# Minibinder variants against an Elizabethkingia NAD(P)H-dependent oxidoreductase

The target is an NAD(P)H-dependent oxidoreductase from Elizabethkingia.

Target sequence: MLRHKNIVFQFPFYWYTMPAILKHWFDLVLEYGFAYGSTGDKLRGKNFIPSFTVGSAENEYKTLGEHHFRIPEFCKNLERTAYYTQMNYIEPFYFHGTSLNAGYTEDEVKNKAKDQAGKLAELLKTLE

Starting minibinder: MKLLGVYPRKENGIKKRILLYEVNGRKYVFVEREYPNYVMTDLIASTDRDVTEEEVEKMVEEGEKKYDFEYSFSIIEYEN

Predicted structure:
Amino acid sequence: MLRHKNIVFQFPFYWYTMPAILKHWFDLVLEYGFAYGSTGDKLRGKNFIPSFTVGSAENEYKTLGEHHFRIPEFCKNLERTAYYTQMNYIEPFYFHGTSLNAGYTEDEVKNKAKDQAGKLAELLKTLE
Amino acid sequence: MKLLGVYPRKENGIKKRILLYEVNGRKYVFVEREYPNYVMTDLIASTDRDVTEEEVEKMVEEGEKKYDFEYSFSIIEYEN
């Protein structure tokens, strides 16, 4: 982790945030004196890149939609975490409609995942 | 998070490591693969029981066949 400039966190968006296991991983690896604090500069300058899938459709994530807020509004904790650990917060890559429970077919979910992977690959080509 | 074991493996020219971690008694099994330009670490399985290296290897074999994109996460690290 210390040798690489770019760190992508790939996860499903559950209950308006990351899964509990990824959050626990953050709690363990973002330590005082390593990731933050007076001598905690080991992540400084690295790119913090959230990449996630959202089960429901985009139109449900806005003021009049079921979830009331747009996806970036739910990402403020991630952005603040990157900032506090001196990383560069990269605008998240995310795609809606990835849950079979939301009525999408397996082919639709696979196509959206392929599209997200392509967009992530293009972003990675432009980062320094 | 406590590292309990690191089990190097070979996979068609790719450096592969199976990583066994423990958090509050629960065991988490990751697979790390080092590609030419990036490293990908995937959560494959977890369990509450104690496991041997042989059991961990079986968990990886089964977990990768049943990979559930909806209930896991990956960390991808690369040099730009």

Every structure and every change in binding described here is computed, not measured.

## Binder strand 5 and the target's N-terminus

The first variant is p.Ser72Ala/p.Glu77Gln. Binder loop residue Ser72 grazes target Pro12 and Pro19, while Glu77, on strand 5, rests against target Met1 and His4 and hydrogen-bonds to the Met1 backbone. The prediction is a large regression from the start, which remains the working design. No reliable pose emerges. Losing a negative charge near the target's N-terminus may be costly, but neither swap is tested alone.

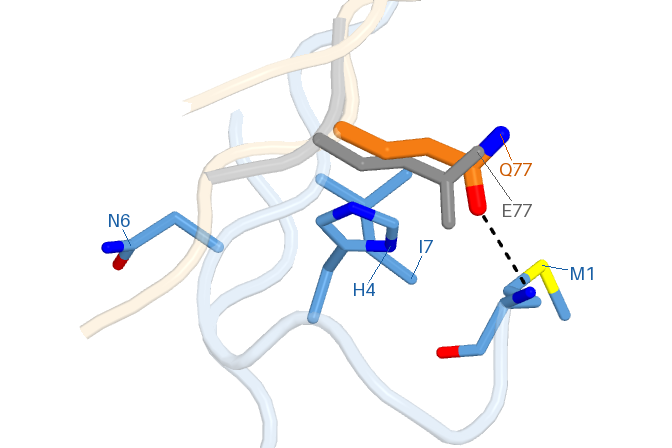
The p.Glu77Gln swap, with the old side chain gray, the new one orange, and target Met1, His4, Asn6 and Ile7 blue. These views use one predicted model apiece and draw its polar contacts as dashes; a bond that most other predictions lack is treated as absent in the text.

In p.Glu77Pro/p.Glu79Asn, the same glutamate changes along with binder Glu79, which skims target Arg3 through Asn6. The variant is predicted to underperform the working design by a wide margin, and it cannot be placed with confidence. Proline lacks both the carboxylate and a backbone NH, so it could disturb the strand as well as its side-chain contacts.

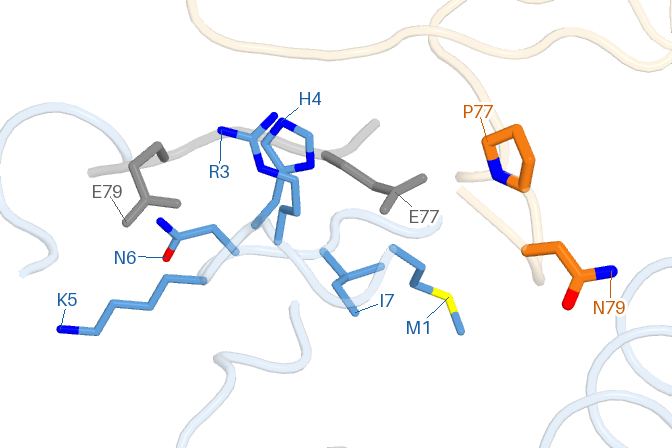
The p.Glu77Pro/p.Glu79Asn variant laid onto the earlier pose, beside target Met1 and Arg3 through Ile7.

Next comes p.Tyr71Leu/p.Phe73Tyr/p.Tyr78Trp. In the binder's loop, Tyr71 brushes target Tyr14, and Phe73 nestles among target Phe11, Ile21, Leu22 and Trp25. Binder Tyr78 pairs its backbone with target Lys5 and Asn6 and leans on Asn6 and Leu124. With these swaps applied, predicted binding is reduced, and the pose is uncertain. A hydroxyl in a nonpolar patch or extra bulk at position 78 could each be responsible.

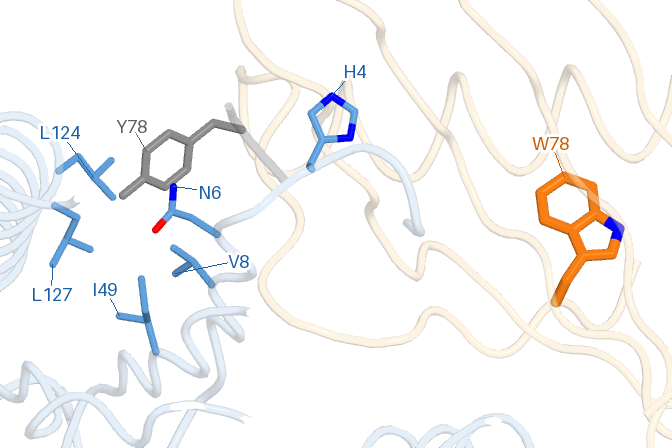
The p.Tyr78Trp swap laid onto the earlier pose, near target Asn6, Val8, Ile49, Leu124 and Leu127.

The variant p.Val39Pro/p.Glu79Ala alters marginal contacts: binder Val39, on strand 4, just reaches target His4, and Glu79 lies loosely along the same stretch. The computed result is a severe regression, with no dependable pose. Such light contacts do not explain it, though a proline within strand 4 might disrupt the binder's own sheet.

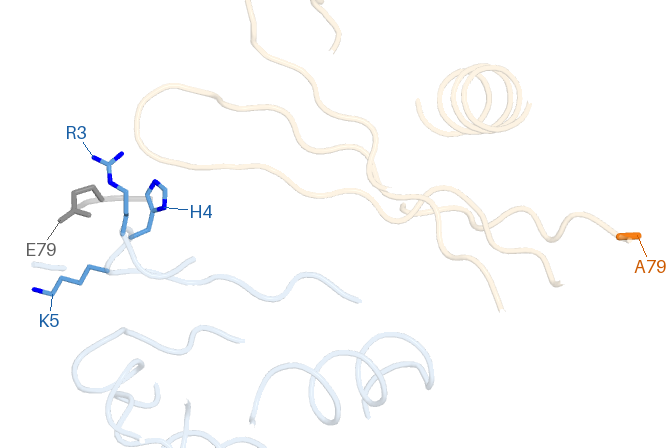
The p.Glu79Ala swap laid onto the earlier pose, with target Arg3, His4 and Lys5.

## The binder loop around position 70

The single swap p.Glu70Gly removes the side chain of a loop residue whose backbone hydrogen-bonds to target Tyr14. The binder is predicted to underperform the working design and finds no convincing pose. Glycine could still make a backbone bond, so added loop flexibility is a plausible cause.

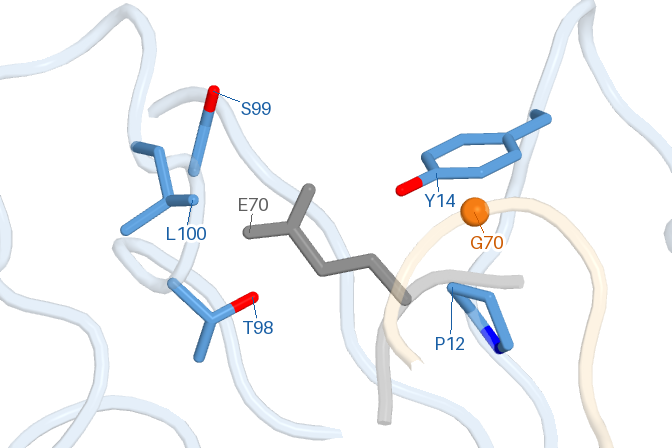
The p.Glu70Gly swap with target Pro12, Tyr14, Thr98, Ser99 and Leu100.

In p.Glu70Lys/p.Ile75Glu/p.Glu77Gln, the glutamates facing target Tyr14 and Met1 change together with binder Ile75, which sits against target Phe9 and Trp25. Binding is expected to weaken, and the pose is unresolved. Burying a carboxylate against aromatic rings is a likely penalty, although the other swaps may contribute.

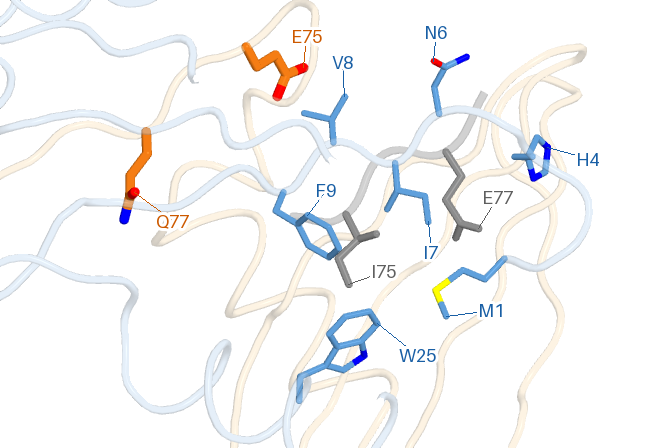
The p.Ile75Glu/p.Glu77Gln swaps laid onto the earlier pose, near target Met1, His4, Phe9 and Trp25.

The swap p.Glu70Arg again changes the residue bonded to target Tyr14. The prediction is an improvement, and this becomes the working design. Arg70 keeps the backbone bond. Elsewhere, the backbone of binder Glu79 gains a hydrogen bond to target Asn6, and binder Asn80 leaves target Glu128. Arginine's reach or charge may suit the surroundings, but the unchanged local contact offers no clear explanation.

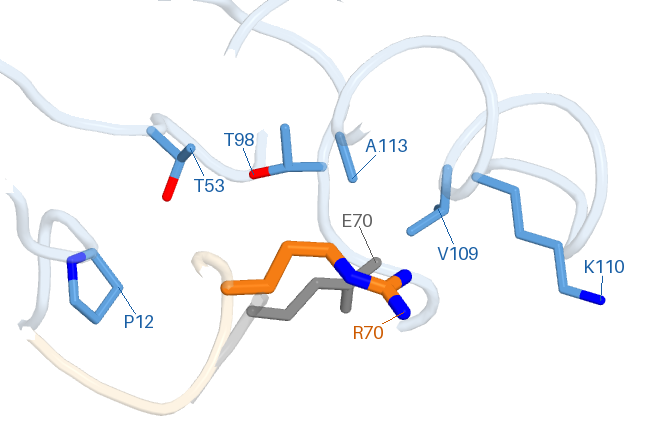
The p.Glu70Arg swap, with the old binder laid onto the new pose, near target Pro12, Thr53, Thr98 and Val109.

## The paired strands and the target helix around Ile21

The variant p.Ser72Ile/p.Ile75Met/p.Tyr78Trp spans the loop and strand 5. Binder Ser72 lightly meets target Gln10 through Pro12, and Ile75 covers target Phe9 and Trp25. Besides its backbone pairing, Tyr78 now contacts target Asn6, Ile49, Leu123 and Leu127. The binder is predicted to fall far short of the working design, with no trustworthy pose. Longer or bulkier side chains may crowd the paired strands, though no single swap can be blamed.

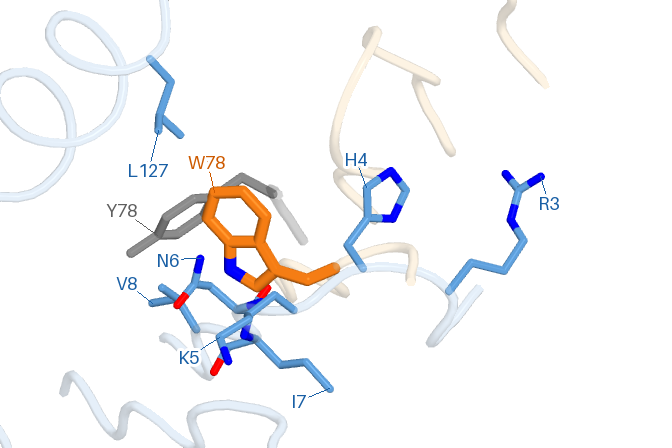
The p.Tyr78Trp swap laid onto the earlier pose, beside target Arg3 through Val8 and Leu127.

The swap p.Ser74Lys changes a strand 5 residue that pairs backbone to backbone with target Gln10. With it applied, modelled binding is reduced. Lys74 keeps the pairing and lies against Gln10, and the binder's loop gains contacts with target Thr53, Phe95 and Thr98. However, binder Tyr78 loses a hydrogen bond to target Asn6 and its contact with Ile49, and binder Glu79 loses its bond to target Lys5. Gains at one end of the strand seem to come at the other end's expense.

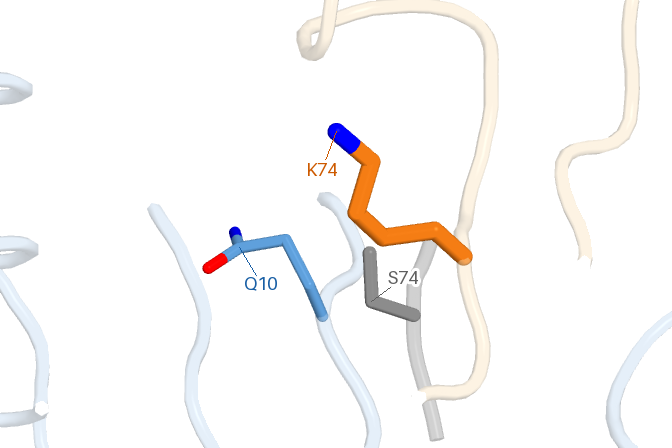
The p.Ser74Lys swap beside target Gln10.

In p.Phe73Met, the outgoing ring rests on target Phe11, Ile21 and Leu22. The computed outcome is an improvement, and Met73 is carried forward. It retains Ile21 and Leu22, while binder Ile75 gains target Leu22, Phe69 gains target Phe95, and the Arg70 backbone bonds to target Thr53. Binder Tyr78 gives up some contact with target Asn6 and Ile49. A flexible nonpolar chain may let its neighbors settle better than a rigid ring does.

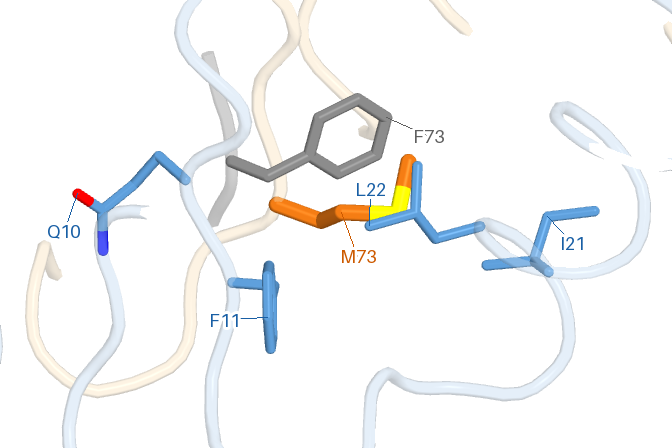
The p.Phe73Met swap with target Gln10, Phe11, Ile21 and Leu22.

The variant p.Tyr28Phe/p.Phe69Tyr removes one hydroxyl and adds another. Binder Tyr28, on strand 3, touches target Ile21, and loop residue Phe69 touches target Phe95 and Ala113. The binder is predicted to underperform the working design. Phe28 keeps its contact, but Tyr69 moves from target Phe95 to Val109, Lys110 and Ala113, bonding to the Lys110 backbone. Binder Asn80 also loses target Lys5. The new hydroxyl may draw the loop into a poorer position, though its effect is not isolated.

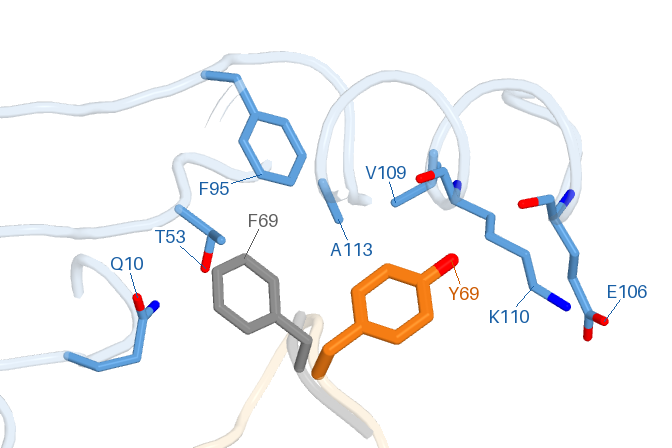
The p.Phe69Tyr swap near target Phe95, Val109, Lys110 and Ala113.

The swap p.Met73Gly removes the side chain lying on target Ile21 and Leu22. Predicted binding is greatly reduced, and no pose is well supported. Glycine probably leaves this hydrophobic patch uncovered while also loosening the loop.

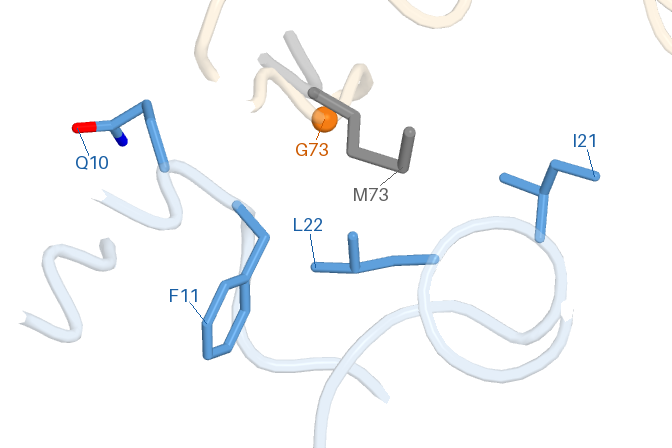
The p.Met73Gly swap with target Gln10, Phe11, Ile21 and Leu22.

On binder strand 2, p.Val23Ala shortens a residue that presses against target His24. The prediction is a large regression from the working design. Ala23 hardly reaches the histidine, and binder Asn80 loses target Lys5. Valine's branched side chain likely fills the space against the target helix, and it also suits a strand better than alanine does.

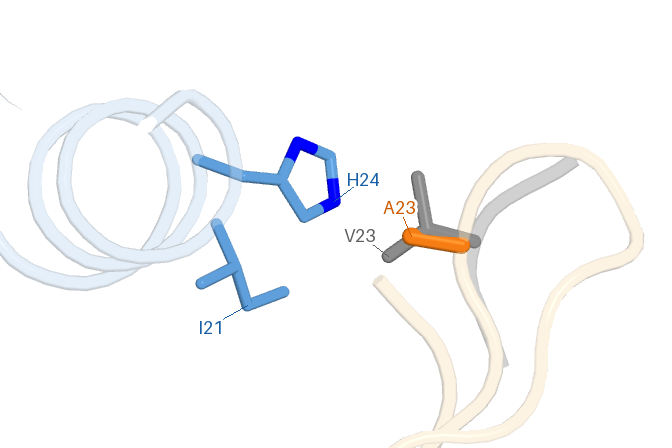
The p.Val23Ala swap with target Ile21 and His24.

## The binder's sheet face, loops and C-terminus

In p.Leu43Phe/p.Phe69Asn/p.Asn80Phe, binder Leu43 on strand 4 only grazes target Ile21, and Phe69 lies on target Phe95 and Ala113. Terminal Asn80 touches target Lys5, Leu127 and Glu128 and hydrogen-bonds to Asn6 and the Leu127 backbone. The variant is predicted to trail the working design. Phe43 now meets target Ile21, Asn69 turns to target Pro12 and Tyr14, and Phe80 rests on target Asn6, Leu124 and Glu128. The terminal hydrogen bonds vanish, as do binder Tyr78's pairing with target Lys5 and binder Met1's contact with target His24. These losses may outweigh the new packing.

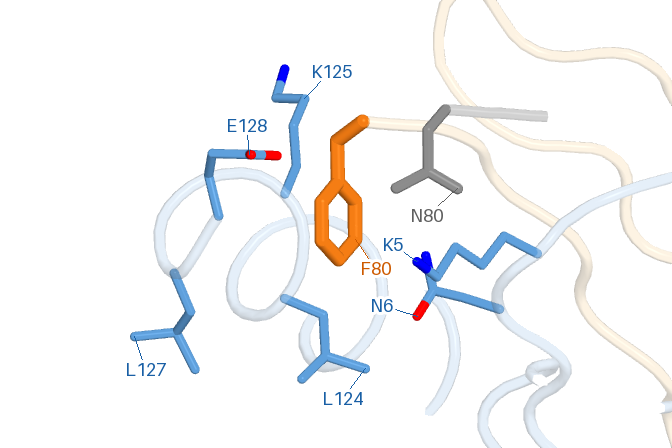
The p.Asn80Phe swap near target Lys5, Asn6, Leu124, Leu127 and Glu128.

Next is p.Tyr28His/p.Ser72Ala/p.Tyr78Phe. Binder Tyr28 touches target Ile21, Ser72 skims target Gln10 through Pro12, and Tyr78 pairs with target Lys5 and Asn6 while leaning on Val8 and Leu124. Predicted binding is enhanced, and all three swaps join the working design. His28 and Ala72 keep the earlier contacts. Phe78 stays paired with target Asn6, though not Lys5, and lies against Asn6 and Leu127. Among other changes, binder Met1 gains target Trp25, and binder Glu79 bonds to the target Lys5 backbone. A ring without a hydroxyl may suit the leucine-rich surroundings, but the credit cannot be divided. Since Ala72 is tolerated here, p.Glu77Gln looks the likelier liability in the first variant.

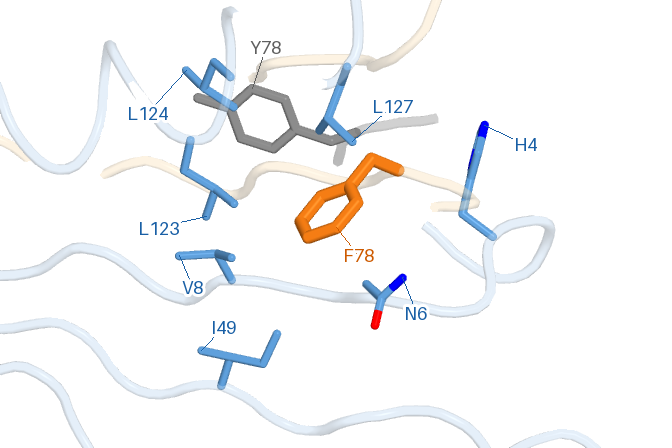
The p.Tyr78Phe swap near target Asn6, Val8, Ile49, Leu123, Leu124 and Leu127.

The swap p.Val51Pro affects a binder loop residue with no lasting target contact. The prediction is essentially no change, and the working design keeps Val51. Proline makes no steady contact either, and the loop apparently accommodates it.

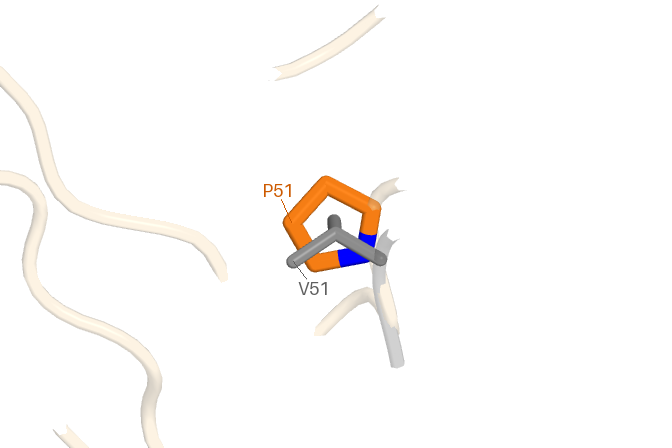
The p.Val51Pro swap, with no target residue near enough to draw.

In p.Arg70Glu/p.Glu77Asp/p.Glu79Lys, two charges reverse and an acid shortens. Binder Arg70 bonds through its backbone to target Thr53 and lies along Thr98 and Val109. Glu77 bonds to the backbone of target Met1 and Leu2, and Glu79 to target Lys5 and Asn6. The binder is predicted to underperform the working design badly, and no credible pose remains. Aspartate may fall short of the target backbone, and lysine may be repelled near target Arg3 and Lys5. Restoring Glu70 also reverses an earlier favorable swap.

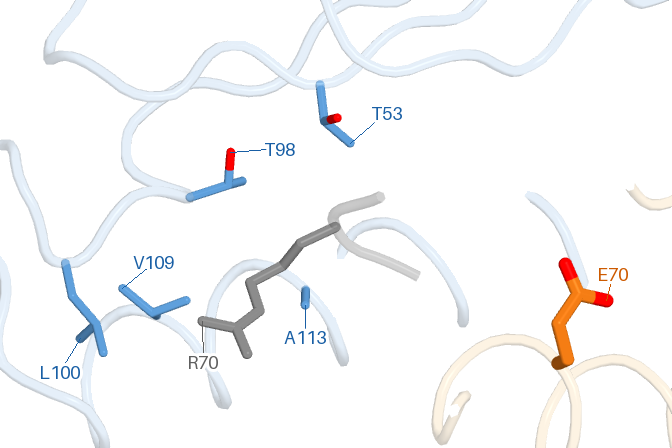
The p.Arg70Glu swap laid onto the earlier pose, with target Thr53, Thr98, Leu100, Val109 and Ala113.

The variant p.Arg70Pro/p.Glu79Asp replaces the arginine beside target Thr53, Thr98 and Val109 and shortens the acid bonded to target Lys5 and Asn6. With both applied, binding is expected to strengthen, and the swaps are kept. Pro70 has no persistent target contact, while Asp79 rests on target His4 and bonds to the Lys5 backbone. The pose shifts: binder His28 gains target Leu28, and binder Phe30 gains target Met1 and Val29. Binder Met1 leaves target His24 and Trp25, and binder Val23 also leaves that histidine. Proline may stiffen the loop in a way that favors this seating, though neither swap is tested alone.

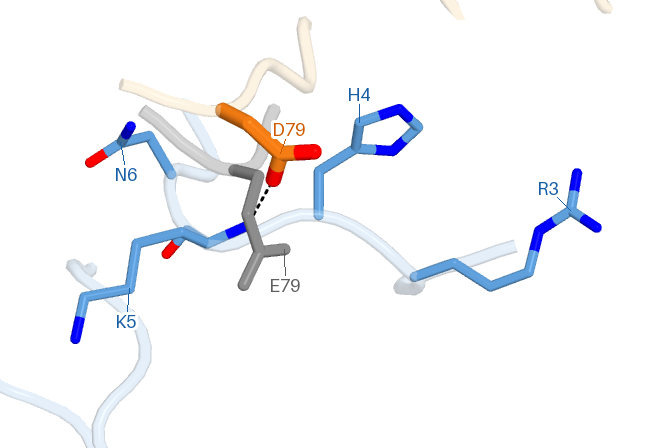
The p.Glu79Asp swap with target Arg3, His4, Lys5 and Asn6.

## The whole interface

The best design overall is p.Tyr28His/p.Glu70Pro/p.Ser72Ala/p.Phe73Met/p.Tyr78Phe/p.Glu79Asp. It is predicted to bind far better than the start, and its interface is modelled with confidence.

Final sequence: MKLLGVYPRKENGIKKRILLYEVNGRKHVFVEREYPNYVMTDLIASTDRDVTEEEVEKMVEEGEKKYDFPYAMSIIEFDN

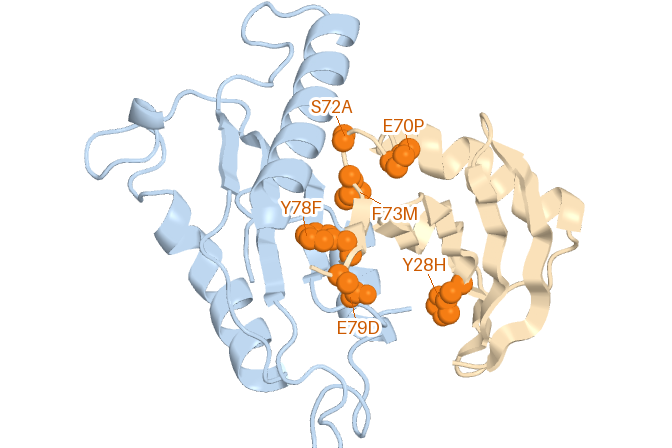
The final complex, with the target pale blue, the binder pale orange, and side chains that differ from the start as orange spheres.

The predictions favor a binder that extends the target's sheet, pairing the backbones of binder Ser74, Ile76 and Phe78 with target Gln10, Val8 and Asn6. Nonpolar side chains support this pairing. Binder Met73 covers target Phe11, Pro12, Pro19, Ile21 and Leu22, and binder Ile75 covers target Phe9, Leu22 and Trp25. On the binder's sheet face, Val23, His28, Phe30 and Leu43 meet the target helix from Ile21 to Val29, with valine preferred over alanine at position 23.

Near the target's N-terminus, the favored design has acids that hydrogen-bond to its backbone: glutamate at binder position 77 and aspartate at 79. Binder Asn80 adds polar bonds to target Asn6 and Glu128. Position 70 accepts arginine, or proline alongside Asp79, and may matter more for loop shape than for direct contact.

The predictions disfavor glycine at binder positions 70 and 73 and lysine at 74. With less certainty, since these swaps come only in combinations, they also argue against prolines within strands, a charge at 75, tryptophan at 78, and replacing Phe69 or Glu77.